Designing a nanobody against a phage tail assembly chaperone

The target was a phage tail assembly chaperone protein (E, or 41 or 14) from Betaproteobacteria, possibly a single domain of it. The site was a mostly helical surface of mixed nonpolar and charged residues. Structures and outcomes alike were computed rather than measured, with each mutation's effect judged from how a predicted interface scored.

Target sequence: MKTYTLSFPVNAPDGGTITELTLRRLKAKEMKAVDLSPADGKVGGILKYVAIMSNVPLAVMDELDAADALQIVGEAADFLAPGTGATPSS

Starting nanobody: QVKLQESGGGLVQPGESLTLSCAVSVRGFKLLELGWYRQAPGKQREMVASIIIGLGTNYLDSVKGRFTVSRDNTKNTVKLQMNSLKPEDTAIYYCNAFAYRRGEVDDYWGQGTQVTVSS

A model of the two together, with the target as the first chain:
């Protein structure tokens, strides 16, 4: 698991304030459940998976500050891609 | 640095197949997405197929069922299998990487490879 602290907290749909997102690894069945579309765009498509990884509604992703959204997309990539452990330091 | 080099383009007849390949070299970046875009003369560049790294694939509606994008993690290549090619698929095909470093994301592009399907 990896926790990312939001620079700009967001409101949850049912009340409360989300100040951090805790990302977990996905199961294959969860990956298969996401329906991607060209209209999602690059960031939007990844945020669909982030919603599942953090166990928050997708609507929360739509309310993220752009800076937080980009940072969390990078954090998700570290979690899912093998490249961070296999890539030589530059 | 992210470097992309396409290969596999050419001239084919309708109904034939081609496989495009892209060698991906990444240093100091985290790949978020790899994909293929195309641009026909007088048209805007459009997404054809993409892989969100470690997650899912996305396809332009008009190529679904005919094109398949795949990635070979061991060779750092992304491929586009194009079956049942039509004249409307004629375009320059570009390999694209969407990559992250130090809180910033950007797109990286190859030089493009021409695919021509005779009419």
């Amino acid at each position: 698991m990896k926790t990312y602290t939001l620079s700009f907290p967001v409101n949850a749909p049912d009340g409360g304030t989300i100040t951090e997102l805790t990302l977990r690894r996905l199961k294959a069945k969860e990956m298969k459940a996401v329906d991607l579309s060209p209209a999602d765009g690059k960031v939007g498509g990844i945020l669909k998976y982030v919603a599942i990884m953090s166990n928050v509604p997708l609507a929360v992703m739509d309310e993220l500050d752009a800076a937080d959204a980009l940072q969390i997309v990078g954090e998700a990539a570290d979690f899912l891609a093998p490249g961070t452990g296999a890539t030589p330091s530059s | 640095q992210v470097k992309l080099q396409e290969s596999g383009g050419g001239l084919v007849q309708p109904g034939e197949s081609l496989t495009l390949s892209c060698a991906v070299s990444v240093r100091g970046f985290k790949l978020l997405e790899l994909g293929w875009y195309r641009q026909a003369p007088g048209k805007q560049r459009e997404m054809v197929a993409s892989i969100i790294i470690g997650l899912g694939t996305n396809y332009l509606d008009s190529v679904k069922g005919r094109f398949t994008v795949s990635r070979d993690n061991t060779k750092n290549t992304v491929k586009l299998q194009m079956n049942s090619l039509k004249p409307e698929d004629t375009a320059i095909y570009y390999c694209n990487a969407f990559a992250y470093r130090r809180g910033e994301v950007d797109d990286y592009w190859g030089q493009g490879t021409q695919v021509t399907v005779s009419s």

Numbering runs sequentially along each chain, without an antibody scheme. Every mutation was in the nanobody, and each step was compared with the best design so far, called the template. The first template was the starting nanobody, for which no reliable binding mode was predicted.

The first step combined L32->R in CDR1 with Y100->R and G103->N in CDR3, and was inferior by the score. Neither it nor the template settled convincingly on the target, so contacts could not explain the difference.

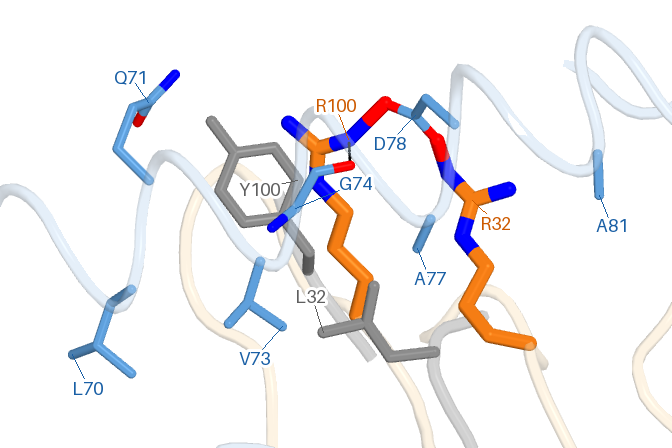
L32->R and Y100->R near target L70, V73, G74 and D78, with old side chains gray, new ones orange and target residues blue. Here and below, any dashes link polar atoms that lie close in one sampled model; the text follows the consensus of the predictions, so the two can differ.

I53->L and L55->H, both in CDR2, gave a design expected to be a stronger binder, and it became the template. A credible complex now appeared, with L53 against target I46, Y49 and L80, and H55 against target M31. Leucine suited that nonpolar patch, though neither mutation could be credited separately.

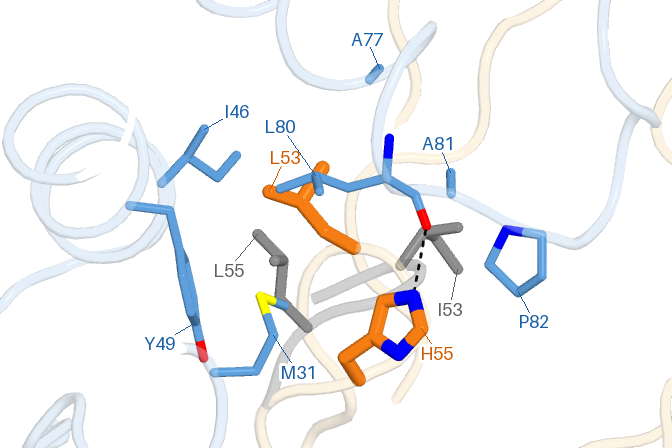
I53->L and L55->H with target M31, I46, Y49 and L80.

Next came G54->T and T57->E in CDR2 with Y100->M in CDR3, a set that was superior by the score and was kept. G54 had only grazed target P82, whereas threonine packed against target L80. E57 remained peripheral, and methionine replaced tyrosine against target G74. L53 gained target M31 and H55 gained target A28, while K30 lost target A77 and Y37 lost target K42. Closer CDR2 packing may have outweighed those losses.

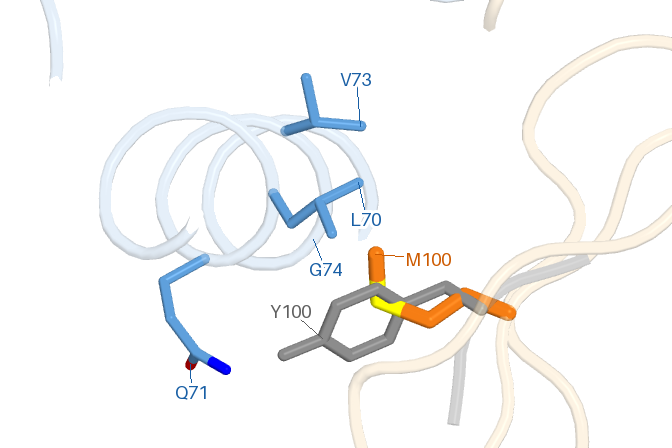
Y100->M beside target L70, Q71, V73 and G74.

With K30->Y and L32->M in CDR1, the nanobody was expected to be a much weaker binder. Tyrosine lay against target D78 and A86 but could not replace lysine's salt bridge to D78. Methionine kept leucine's partners, target I46 and V73, while T54 lost target L80. The missing charge pair was a plausible cause.

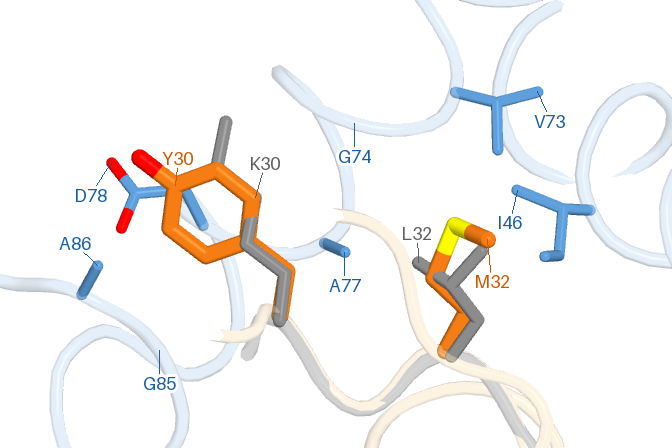
K30->Y and L32->M with target I46, V73, D78 and A86.

L32->W and E33->L in CDR1, together with T54->F in CDR2, were far inferior by the score. The original residues had touched target I46 and V73, K42, and L80, respectively, but the variant had no reliable placement. Two new aromatic rings may have been too bulky.

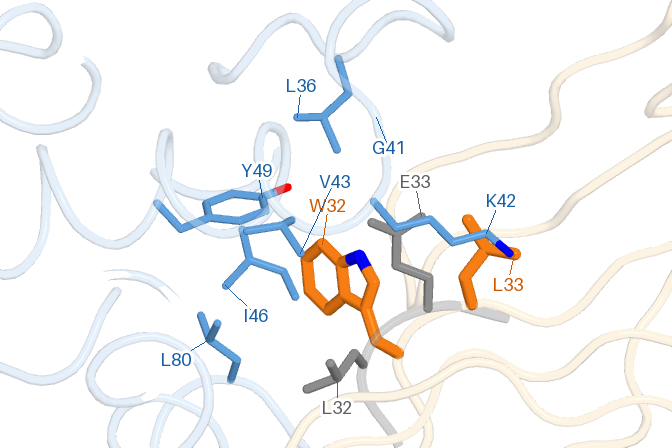
L32->W and E33->L near target K42, V43 and I46.

G56->P, alone in CDR2, was expected to make a much weaker binder. Glycine had lightly brushed target M31, L36 and Y49. Proline packed against M31, but the nanobody shifted, and despite new contacts with target A81 and T84, three others went: framework M47 with target P38, T54 with target L80, and N58's hydrogen bond to the backbone of target S37. Proline's ring probably restricted the loop's shape.

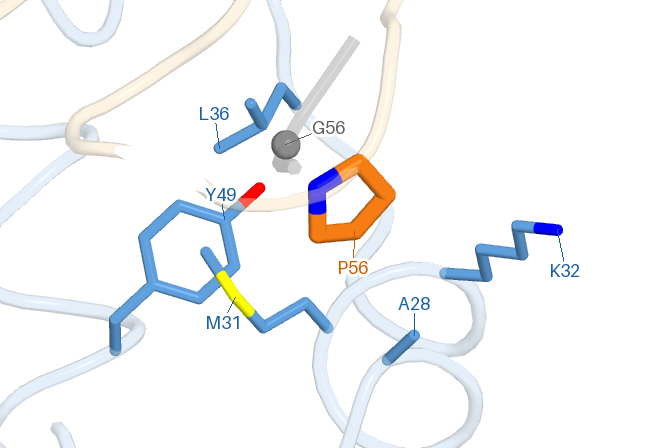
G56->P beside target M31, L36 and Y49.

Pairing L32->K in CDR1 with E57->D in CDR2 left the design far inferior by the score, and no dependable complex was predicted. E57 had made only glancing contacts, whereas L32 had rested on target I46 and V73. A charge on that nonpolar patch was the likelier problem.

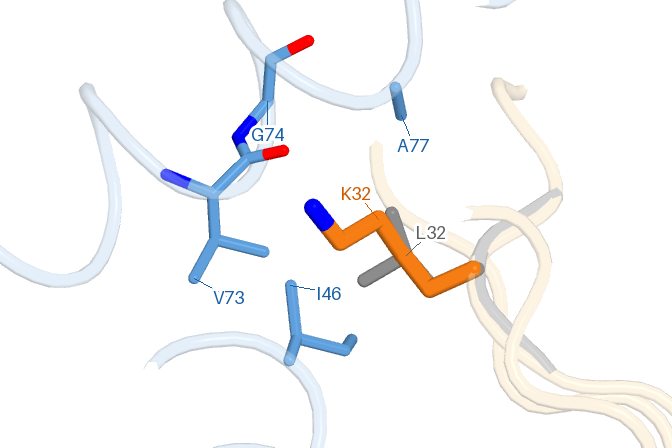
L32->K, laid onto the template's pose, near target I46 and V73.

A much weaker binder was also expected from I52->G and N58->Y in CDR2. The model could no longer place the nanobody with confidence. Glycine removed the side chain that had covered target L36, I46 and Y49, and tyrosine replaced the small amide bonded to the backbone of target S37. Either change could have been responsible.

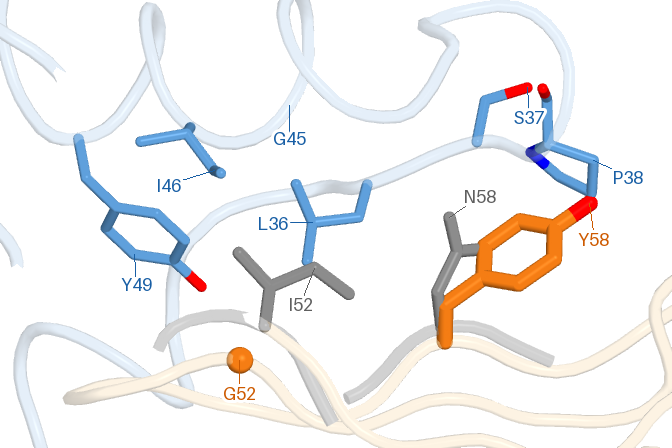
I52->G and N58->Y, laid onto the template's pose, with target L36, S37, I46 and Y49.

The CDR2 mutations I52->L and T54->V were inferior by the score. Leucine kept isoleucine's partners and added target G45, while position 54 moved from target L80 to A81. At target K42, E33 gained a salt bridge and D107 lost its packing. These exchanges offered no clear explanation.

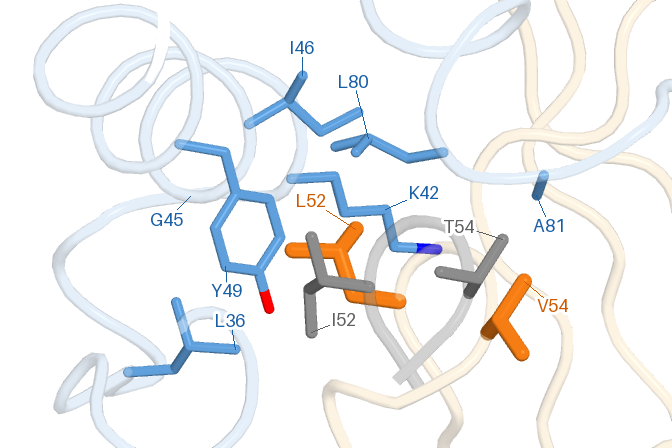
I52->L and T54->V with target L36, G45, I46, Y49, L80 and A81.

T54->G in CDR2 and M100->W in CDR3 produced what was expected to be a weaker binder. Glycine gave up target L80, while tryptophan stayed on target G74 and donated a hydrogen bond to the backbone of target L70. The nanobody moved, and K30 and H55 also bonded to the target's backbone. However, L53 lost target M31, H55 lost target A28 and D107 lost packing with target K42, which apparently mattered more.

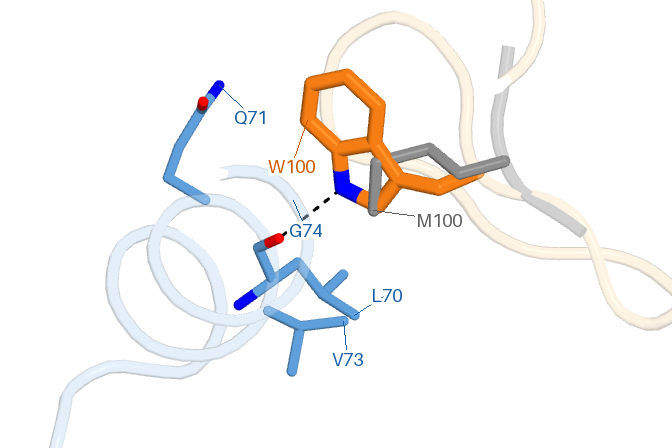
M100->W beside target L70, V73 and G74.

On its own, G56->N in CDR2 was inferior by the score. Asparagine made fuller contact than glycine, packing against target M31 and Y49 and hydrogen bonding to the latter. Yet M47, T54 and N58 lost the same contacts as with proline. Both results suggested that a side chain here disturbed the surrounding fit.

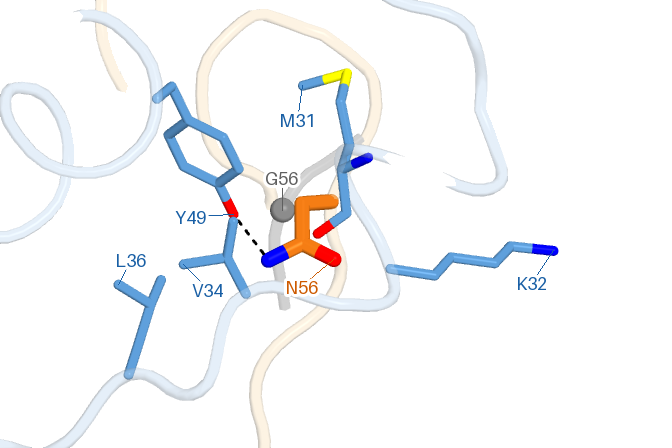
G56->N with target M31, L36 and Y49.

One mutation in each CDR, L32->G, H55->N and M100->I, gave a design expected to be a much weaker binder. Position 32 lost target V73 and hardly reached target I46. Asparagine kept target M31 but not A28, and L53 lost M31. Isoleucine added target V73 and E33 formed a salt bridge with target K42, but these gains seemingly could not offset the thinner packing.

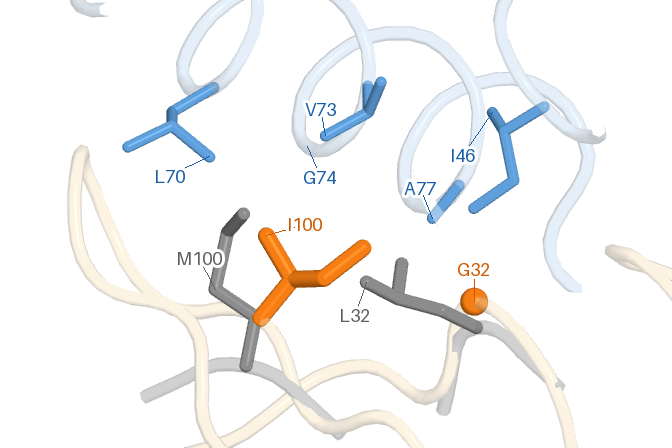
L32->G and M100->I near target I46, V73 and G74.

H55->I with N58->E, both in CDR2, was inferior by the score. Isoleucine retained target M31 but lost A28. Glutamate still touched target L36, but its carboxylate could not donate a hydrogen bond as an amide can, and the link to target S37 disappeared. L53 and T54 also traded some partners, so no single cause stood out.

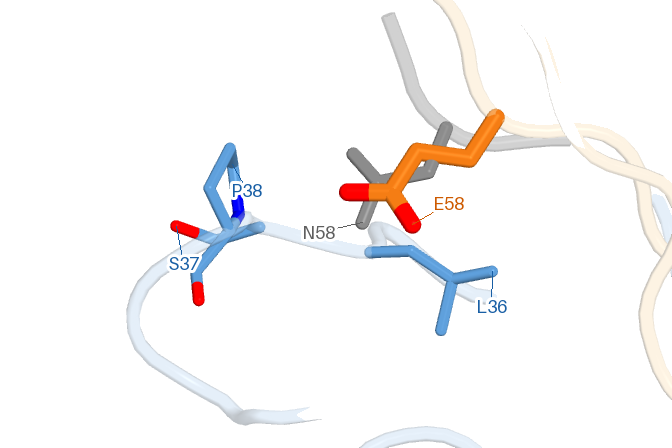
N58->E beside target L36, S37 and P38.

The single CDR2 mutation I52->V was expected to make a stronger binder and was carried forward. One carbon shorter than isoleucine, valine kept target L36 and Y49 but no longer packed against I46. The contacts did not explain the gain, though a smaller branched residue may have eased crowding.

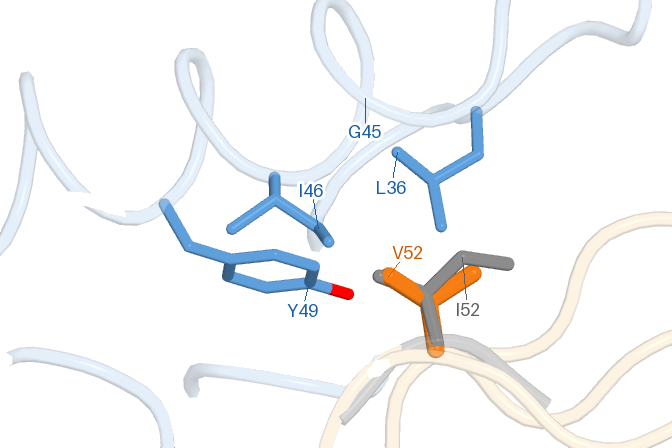
I52->V among target L36, G45, I46 and Y49.

In CDR3, N96->A, F98->M and D107->R were together far inferior by the score, and left no trustworthy binding mode. All three positions had engaged target K42: N96 by a hydrogen bond, D107 by a salt bridge, and F98 by packing that extended to target V43. Removing the polar partners and bringing in a like charge probably made this lysine hard to accommodate.

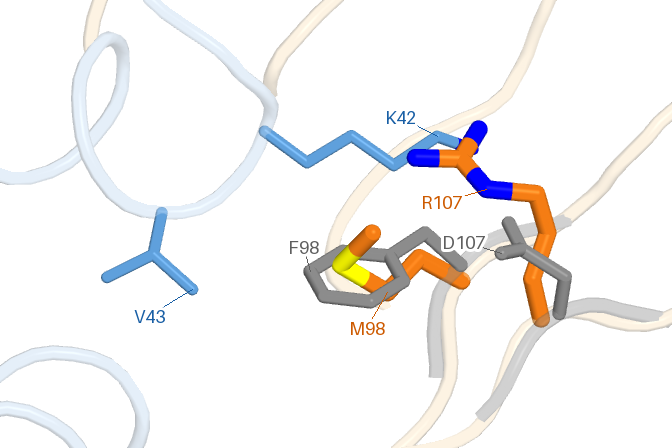
F98->M and D107->R, laid onto the template's pose, with target K42 and V43.

E33->V in CDR1 and A99->V in CDR3 were superior by the score, and both entered the template. Glutamate had packed against target K42, while valine touched both K42 and I46, and V52 also reached I46. Position 99 had no consistent target contact before or after. Better nonpolar packing was a reasonable explanation, although an indirect effect of V99 remained possible.

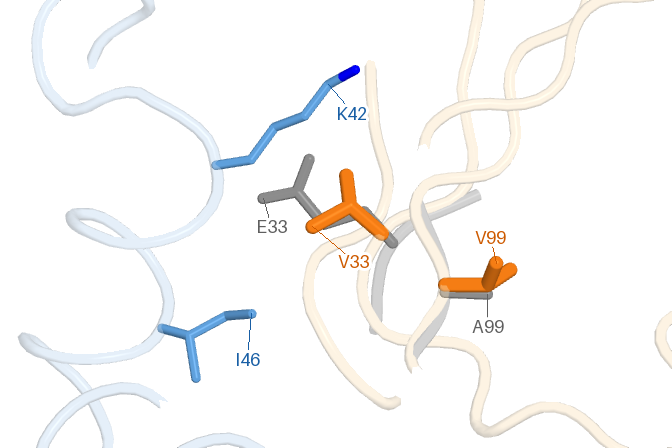
E33->V and A99->V with target K42 and I46.

H55->L, restoring the starting residue in CDR2, was expected to yield a much weaker binder. Histidine had lain along target A28, M31 and K32, whereas leucine met M31, Y49 and L80 as the nanobody shifted. The G56 backbone gained a hydrogen bond to target Y49, but L53 lost target M31 and Y49. Leucine may have disrupted its neighbor's packing.

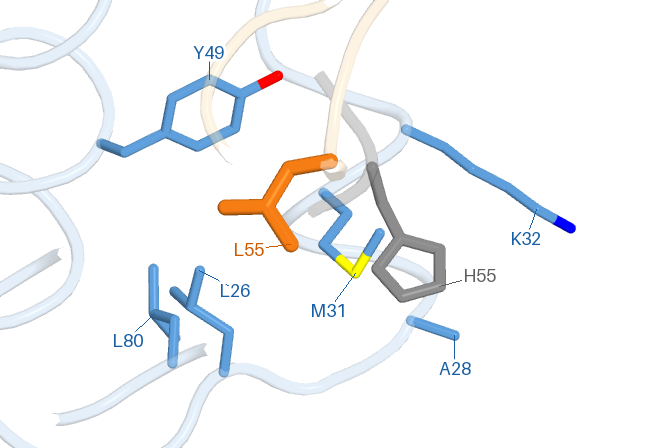
H55->L near target A28, M31, K32, Y49 and L80.

The CDR3 pair F98->W and G103->Q was far inferior by the score. Tryptophan kept target K42 but lost V43. Where glycine had skimmed target L70 and Q71, glutamine hydrogen bonded to Q71, and M100 gained target V73. Meanwhile, framework Y37 lost its packing with target K42, and M47 and N58 lost target P38. The larger residues may have pried that side of the interface apart.

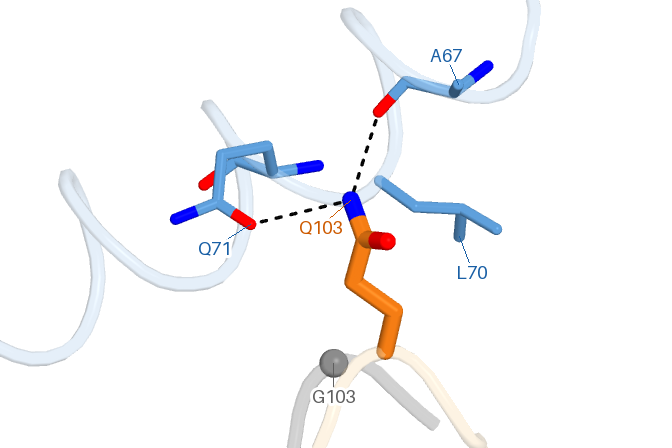
G103->Q beside target A67, L70 and Q71.

H55->L combined with E57->T in CDR2 was expected to be a weaker binder. Leucine touched target A28 and M31 but not K32, and threonine only brushed target L36. The setback was smaller than with H55->L alone, but L53 again lost target M31 and Y49, supporting the idea that histidine helped seat the loop.

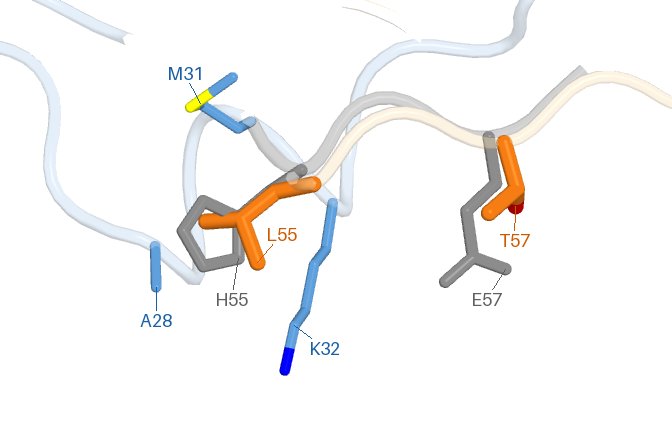
H55->L and E57->T with target A28, M31 and K32.

The best design carried E33->V, I52->V, I53->L, G54->T, L55->H, T57->E, A99->V and Y100->M. It was expected to be a much stronger binder than the starting nanobody, and its interface was predicted with confidence.

Its sequence was: QVKLQESGGGLVQPGESLTLSCAVSVRGFKLLVLGWYRQAPGKQREMVASIVLTHGENYLDSVKGRFTVSRDNTKNTVKLQMNSLKPEDTAIYYCNAFVMRRGEVDDYWGQGTQVTVSS

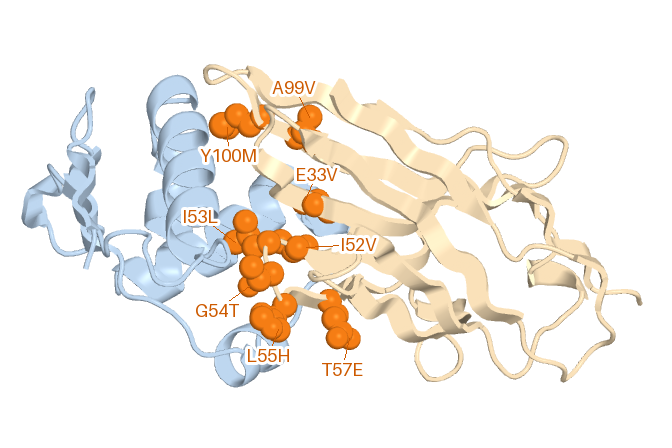
The whole complex, with the target pale blue, the nanobody pale orange and side chains that differ from the start as orange spheres.

The predictions favored small to medium aliphatic residues over the target's nonpolar patch of M31, L36, I46, Y49 and V73, supplied by nanobody L32, V33, V52 and L53. Beside them, histidine at 55 lay along target A28, M31 and K32, and glycine was preferred at 56. Nanobody N58 provided an amide for the backbone of target S37 and joined M47 against target P38, while M100 and V105 covered target G74 and L70.

The favored design also paired two target charges. D78 took a salt bridge from nanobody K30. K42 took one from D107, along with hydrogen bonds from Y37 and N96 and packing from F98.

The predictions argued most directly against proline or asparagine at nanobody position 56 and leucine at 55. Evidence from combined mutations also discouraged charge, great bulk or glycine at 32, glycine at 52, tryptophan at 98, replacing N58, and removing the partners of target K42 or D78. New hydrogen bonds were not favored when they came at the expense of established packing.